Nanobody design review: archaeal ribonuclease P protein component 1

The target is ribonuclease P protein component 1, from Archaea: MITPHNILRHELIGLKVEIVSSPNKSLVGIKGRVVDETRNMLFIETEKKVVKIPKALAVFLFHLDNCKVKVDGRLLIGRPEERLKKKIKPLYPY

The starting nanobody, numbered sequentially along its chain, is: QVQLQESGGGLVQAGGSLRLSCAASGSISSVIYMGWYRQAPGKQRELVAVIYDTDTEYADSVKGRFTISRDNAKNTVYLQMDSLRPEDTAVYYCNALSDDDDYKEYWGQGTQVTVSS

In silico complex, binder last:
Amino acid sequence: MITPHNILRHELIGLKVEIVSSPNKSLVGIKGRVVDETRNMLFIETEKKVVKIPKALAVFLFHLDNCKVKVDGRLLIGRPEERLKKKIKPLYPY
Amino acid sequence: QVQLQESGGGLVQAGGSLRLSCAASGSISSVIYMGWYRQAPGKQRELVAVIYDTDTEYADSVKGRFTISRDNAKNTVYLQMDSLRPEDTAVYYCNALSDDDDYKEYWGQGTQVTVSS
Repeated sequence: MITPHNILRHELIGLKVEIVSSPNKSLVGIKGRVVDETRNMLFIETEKKVVKIPKALAVFLFHLDNCKVKVDGRLLIGRPEERLKKKIKPLYPY
Repeated sequence: QVQLQESGGGLVQAGGSLRLSCAASGSISSVIYMGWYRQAPGKQRELVAVIYDTDTEYADSVKGRFTISRDNAKNTVYLQMDSLRPEDTAVYYCNALSDDDDYKEYWGQGTQVTVSS
């Protein structure tokens, strides 16, 4: 089950998504379903076509079962298996 | 840290061409992408082009006229600007995003491009 707490480590294929912010203004408002991803790109199927979106150039709004979650696409860099391997930040300095 | 140095700006007639260069140095193995933004007087800075490994992204206003490319041996990114228009007049900034825990952005000092009619 995907939640706001695990979305960064979860596979994104199948999720409803909308781009809510981008330095490339033509990307804002694109919405659809994620159909594929690579390390740097998210592929979104819209009503008209599949568009290829650079993850690092967008803030995404994902529609989950009970909520919507905004994710800075820079946090989504990497394929799901790479994101699962992220190290836990130390809680205390040495 | 990443240092970025732009070059290639100048004055050009409408319809002409310019090639901008951005040399990167420092901790460049951590760079996710490099690219170009521009800022015209009285306007907000806007994305022009970005290159990720082999993938590219362009602002709609420059598609078909501008080409971003990279020479990995020189750690240099280029912006070839063809069919220049007066509305392309701006300060052009090189930009890089680093792949660290806080995803730092680095910026060059900017290079002026002026397109006269």

Every complex described here is a model, and every binding outcome is a prediction drawn from those models rather than a measurement.

The first variant makes the change I32V in the binder's CDR1, and it is predicted to outperform the starting design. I32 only grazes the target's N40, whereas the shorter valine rests against target I77. Elsewhere, binder Y52 loses its contact with target A56. Pairing two nonpolar side chains may be worth more than that lost contact. This variant becomes the working design.

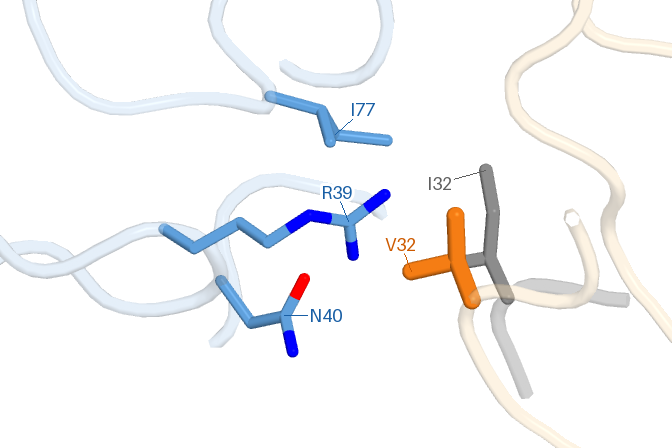
Close-up of I32V with target R39, N40 and I77, showing the old side chain in gray, the new one in orange and the target's residues in blue. Here and below, any dashes link polar atoms that lie close in one sampled model; the discussion ignores those that don't recur across predictions.

Combining D53N and Y58F in CDR2 weakens predicted binding. In the working design, D53 just brushes target N40, and Y58 hydrogen-bonds to target N24 through its backbone. The variant yields no reliable model of the complex. Phenylalanine could in principle keep a backbone bond, so the old contacts offer no clear explanation, and neither change can be singled out. Both are dropped.

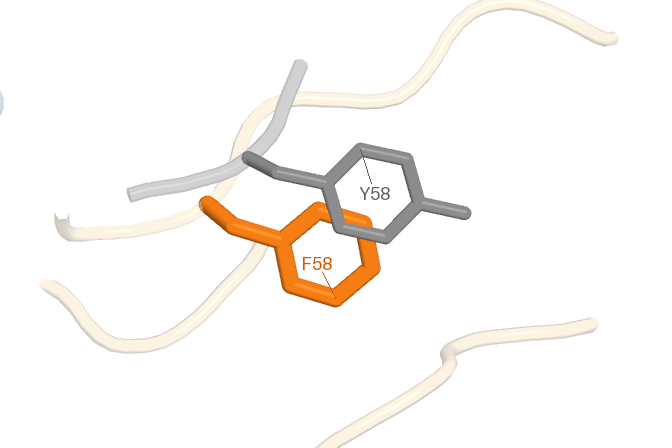
Close-up of Y58F, with no target residue near enough to be drawn.

With E57F, also in CDR2, the binder is expected to bind much less tightly. The glutamate hydrogen-bonds to target N24 while lying against target P54 and L57. Phenylalanine offers nonpolar surface but cannot make that side-chain bond, which may be why the variant finds no dependable placement on the target. E57 stays.

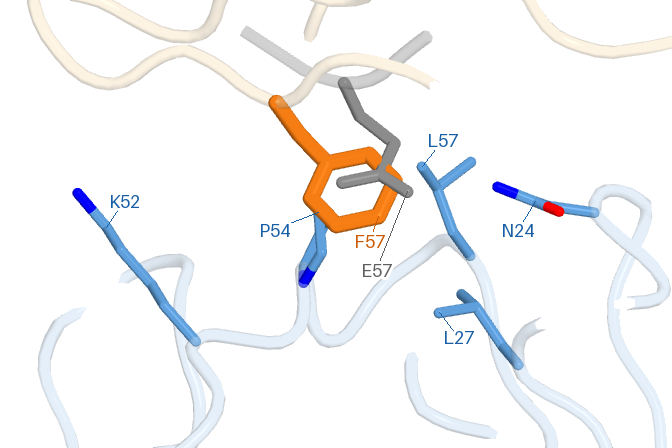
Close-up of E57F with target N24, L27, K52, P54 and L57.

On this prediction, Y52T would make binding weaker. The binder's Y52, in CDR2, covers target N40, M41 and P54, and with threonine the complex cannot be modeled with confidence. Methionine and proline make this patch largely nonpolar, so a small side chain carrying a hydroxyl close to the backbone may suit it poorly. The working design keeps its tyrosine.

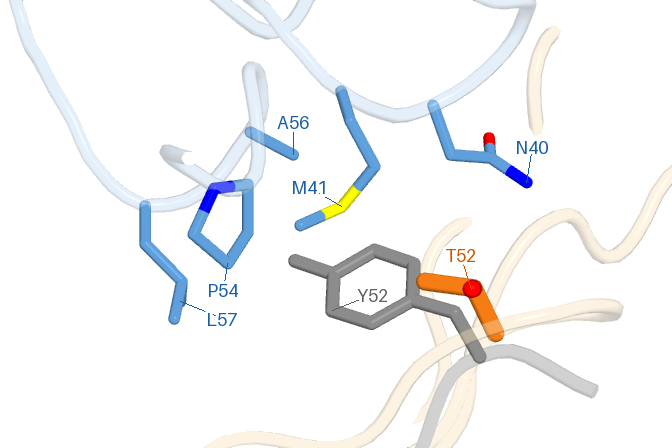
Close-up of Y52T with target N40, M41, P54, A56 and L57.

Given Y33K in CDR1, computed binding drops sharply. The tyrosine sits against A56 and L57, nonpolar residues on a target helix, while the lysine variant has no trustworthy bound arrangement. A likely reason is that these residues offer nothing to compensate a positive charge drawn out of water. The change is set aside.

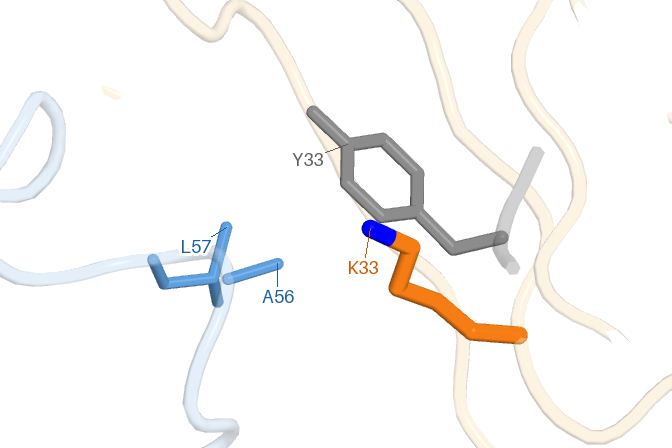
Close-up of Y33K with target A56 and L57.

Next is E57Q, and the predicted verdict is a large loss. Glutamine is about the size of glutamate and can still form hydrogen bonds, so it might have preserved the link to target N24 and the packing on target P54 and L57. Yet no convincing complex emerges. This suggests that the charged carboxylate itself matters, perhaps as a stronger hydrogen-bond acceptor or because the target is rich in basic residues. E57 is retained.

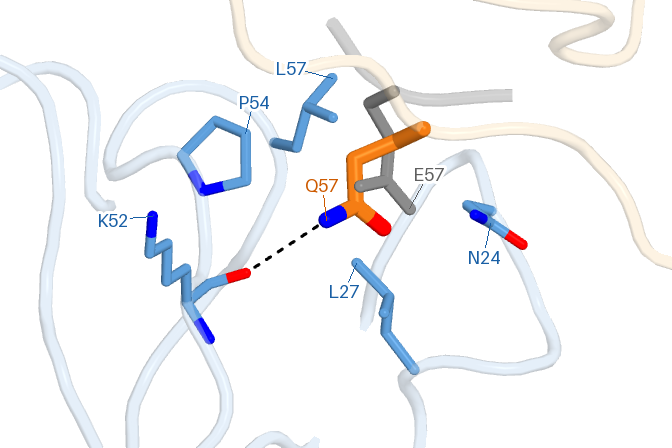
Close-up of E57Q with target N24, L27, K52, P54 and L57.

If D99E and E105D go ahead together in CDR3, the working design is expected to be outperformed. D99 forms a salt bridge with target R39, and the longer E99 keeps it while also reaching target K86. E105 is only in marginal contact with target R74, whereas the shorter D105 forms a salt bridge with it. Charge is unchanged, so the gain probably comes from better placement of the acidic groups, though the credit cannot be divided. Both changes enter the working design.

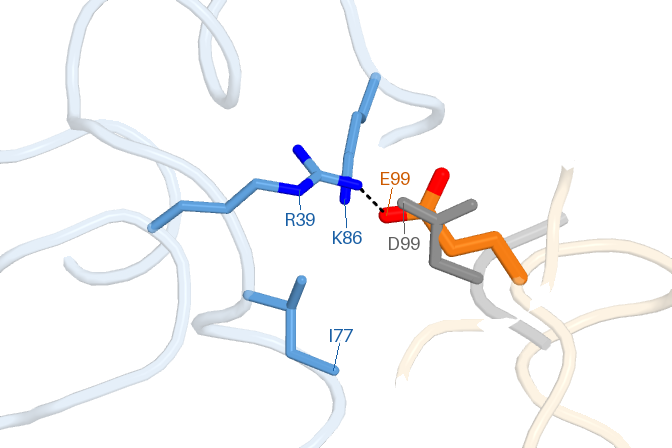
Close-up of D99E with target R39, I77 and K86.

Y103D, in the same loop, greatly weakens binding in the prediction. In the working design, Y103 lies against target R74, L75 and I77 and hydrogen-bonds to target K86. With aspartate, the binder's position on the target becomes uncertain. An extra acid might seem suited to the nearby arginine and lysine, but it probably cannot replace the ring's broad nonpolar contact or its reach. Y103 stays.

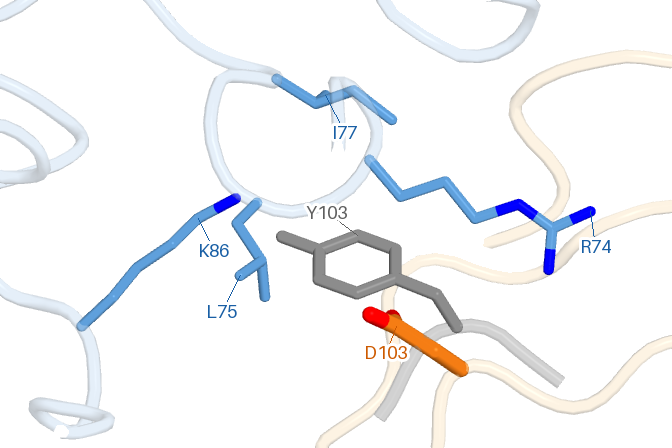
Close-up of Y103D, with the variant laid onto the earlier design's pose, beside target R74, L75, I77 and K86.

With Y52D, the binder is expected to bind far less tightly. The tyrosine's packing on target N40, M41 and P54 again gives way to a complex too uncertain to interpret. The penalty is heavier than for threonine, consistent with a charge being harder than a hydroxyl to bury against methionine and proline. The change is not kept.

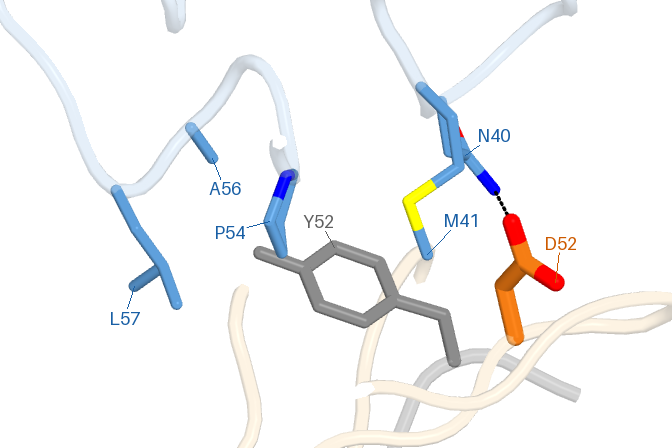
Close-up of Y52D with target N40, M41, P54, A56 and L57.

L97Q in CDR3 would, by this prediction, make binding much weaker. The leucine leans on target R74, and the glutamine variant produces no credible bound model. Although arginine is charged at its tip, its stem is hydrocarbon, and leucine may be the better partner for that surface. It could also help support the binder's own loop. L97 remains.

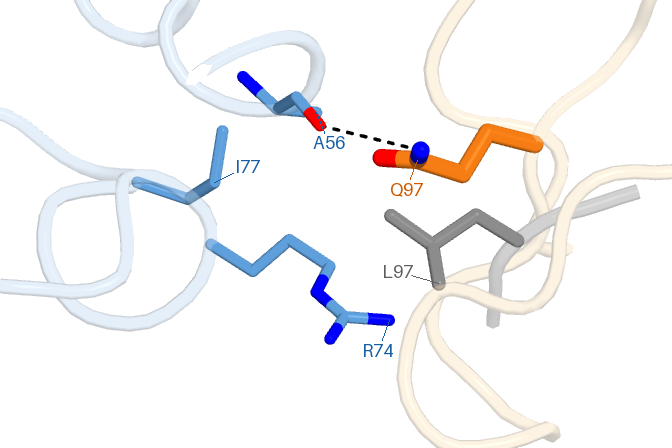
Close-up of L97Q with target A56, R74 and I77.

Modeled binding falls steeply with Y33W. Tryptophan keeps the aromatic character of the tyrosine that contacts target A56 and L57, yet the variant does not settle reliably onto the target. Its larger, rigid ring system may simply not fit there, which would mean that nonpolar character alone is not enough. The working design is unchanged.

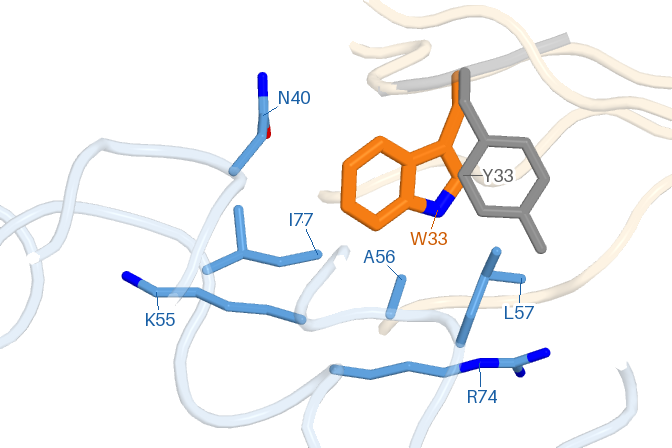
Close-up of Y33W with target N40, K55, A56, L57, R74 and I77.

For Y52V, the predicted verdict is a gain. Valine touches the same target residues as tyrosine, N40, M41 and P54, with much less bulk. Nearby, binder D53 gains a hydrogen bond to target N40, and binder D55 now packs against target K52, so the smaller residue may let CDR2 sit closer. Valine has nearly the shape of threonine, with a methyl in place of the hydroxyl. Although the two are tested on slightly different backgrounds, their contrast suggests that this site favors a nonpolar side chain. V52 joins the working design.

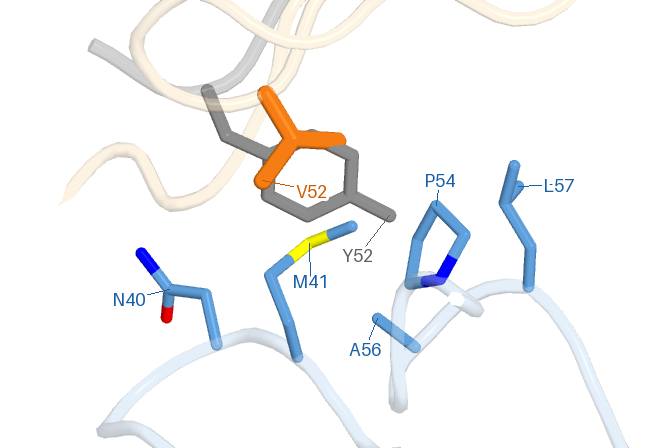
Close-up of Y52V with target N40, M41, P54, A56 and L57.

If Y33F and D55E go ahead together, the working design is predicted to remain the better binder. In CDR1, F33 keeps the tyrosine's contact with target A56 but loses target L57. In CDR2, E55 keeps the aspartate's salt bridge with target K52 and its contact with target M41, but no longer packs on that lysine. Each conservative change gives up some packing, and either or both could account for the decline. Neither is carried forward.

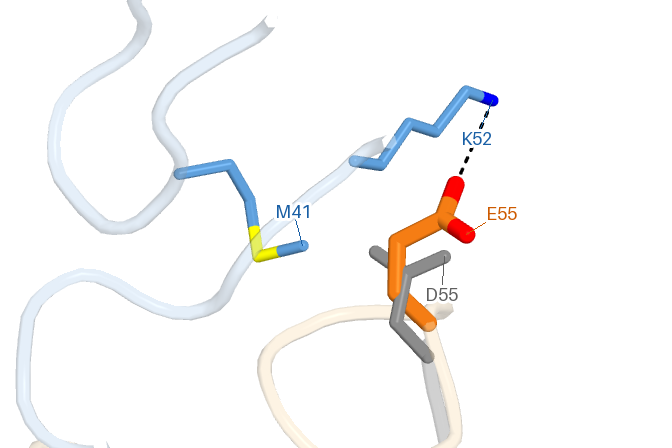
Close-up of D55E with target M41 and K52.

E57F, tried again on the working design that now carries V52, E99 and D105, strongly weakens computed binding. This time the contacts can be read. The phenylalanine keeps target P54 and picks up target M41 and K52, but it loses the glutamate's hydrogen bond to target N24 and its contact with target L57. The new packing apparently does not make up for what the glutamate provides. E57 stays.

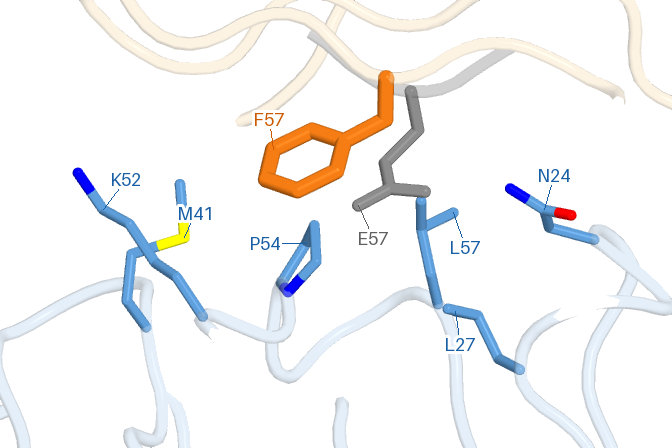
Close-up of E57F with target N24, L27, M41, K52, P54 and L57.

With Y33M, the binder is expected to bind more tightly. Methionine contacts target A56 and L57, just as tyrosine does, so the contacts alone do not explain the improvement. A slim, flexible, uncharged side chain may mold to this helix better than a ring, a reading that also fits the results for bulky tryptophan and charged lysine. M33 is taken into the working design.

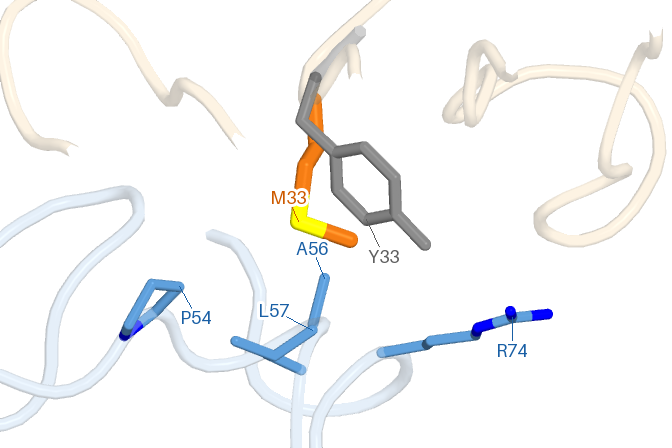
Close-up of Y33M with target P54, A56, L57 and R74.

On this prediction, E57Y together with Y103F would make binding weaker. Y57 keeps the packing on target P54 and L57 but trades the hydrogen bond to target N24 for one to the backbone of target K52. F103 still touches target R74 and I77, but loses target L75, the hydrogen bond to target K86 and a backbone hydrogen bond to R74. The binder's framework residue Y37 also loses contact with target P23. With losses in several places, neither change can be blamed alone, and both are dropped.

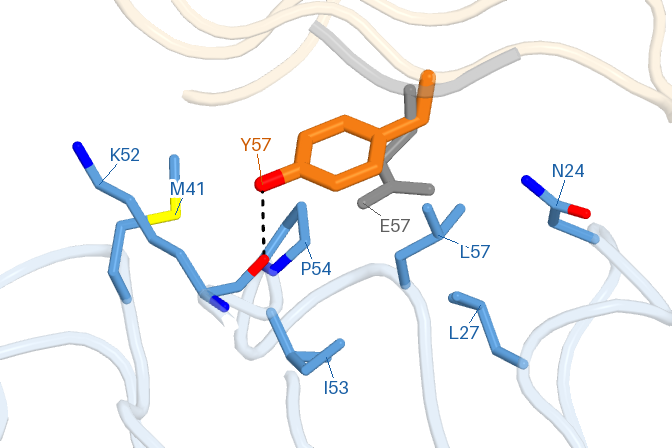
Close-up of E57Y with target N24, L27, M41, K52, I53, P54 and L57.

Given V52F, predicted binding drops a long way. Phenylalanine keeps the valine's contacts with target N40 and P54 but loses target M41. Binder L47, in the framework, gains contact with target L57, while binder Y103 loses its backbone hydrogen bond to target R74. These distant effects suggest that the ring shifts the whole binder. Tyrosine is tolerated here in earlier designs, so a ring is possible, but compact valine appears to fit better than either. V52 stays.

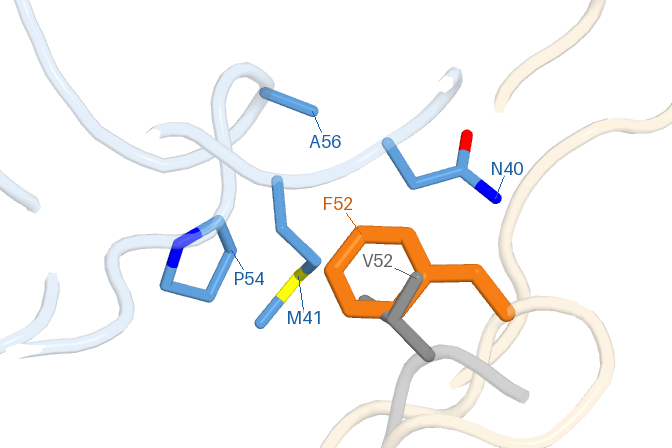
Close-up of V52F with target N40, M41, P54 and A56.

The best design overall carries I32V, Y33M, Y52V, D99E and E105D. It is predicted to bind far better than the starting nanobody, and its interface is modeled with confidence. Its sequence is: QVQLQESGGGLVQAGGSLRLSCAASGSISSVVMMGWYRQAPGKQRELVAVIVDTDTEYADSVKGRFTISRDNAKNTVYLQMDSLRPEDTAVYYCNALSEDDDYKDYWGQGTQVTVSS

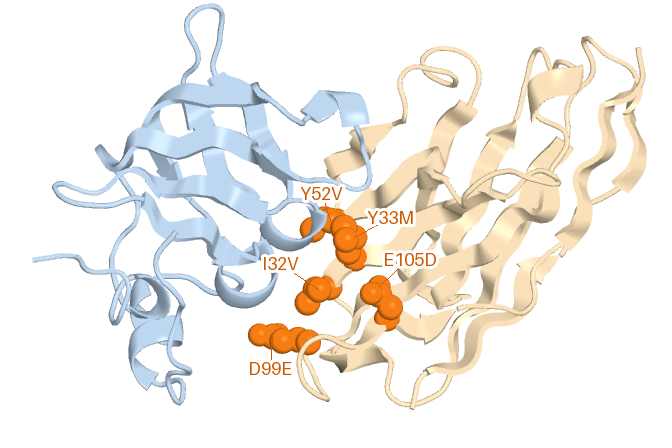
The whole final complex, with the target in pale blue, the binder in pale orange and the side chains that differ from the start as orange spheres.

For this target, the predictions favor modestly sized nonpolar side chains on the patch formed by target M41, P54, A56 and L57, with methionine at binder position 33 and valine at 52. Valine is also preferred to isoleucine at 32. Around target R74, L75 and I77, they favor keeping binder L97 on the arginine and Y103 across all three, with its hydrogen bond to target K86. Binder Y37 and L47 against target P23, and V50 against target L57, complete the packing, although none of these is varied.

Around that nonpolar contact, the models favor acidic side chains of suitable length. Binder D55 pairs with target K52, E99 with target R39 and K86, D105 with target R74, and the untested D102 with target K89. Binder D53 hydrogen-bonds to target N40, while E57 and the backbone of Y58 hydrogen-bond to target N24. Of these, E57 is the most thoroughly probed, and every variant that replaces it is predicted to bind less well.

The predictions argue against lysine or tryptophan at binder position 33, threonine, aspartate or phenylalanine at 52, glutamine at 97, and any loss of the carboxylate at 57. They also disfavor aspartate at 103: even beside basic target residues, an acid appears to be a poor trade for a side chain that supplies packing.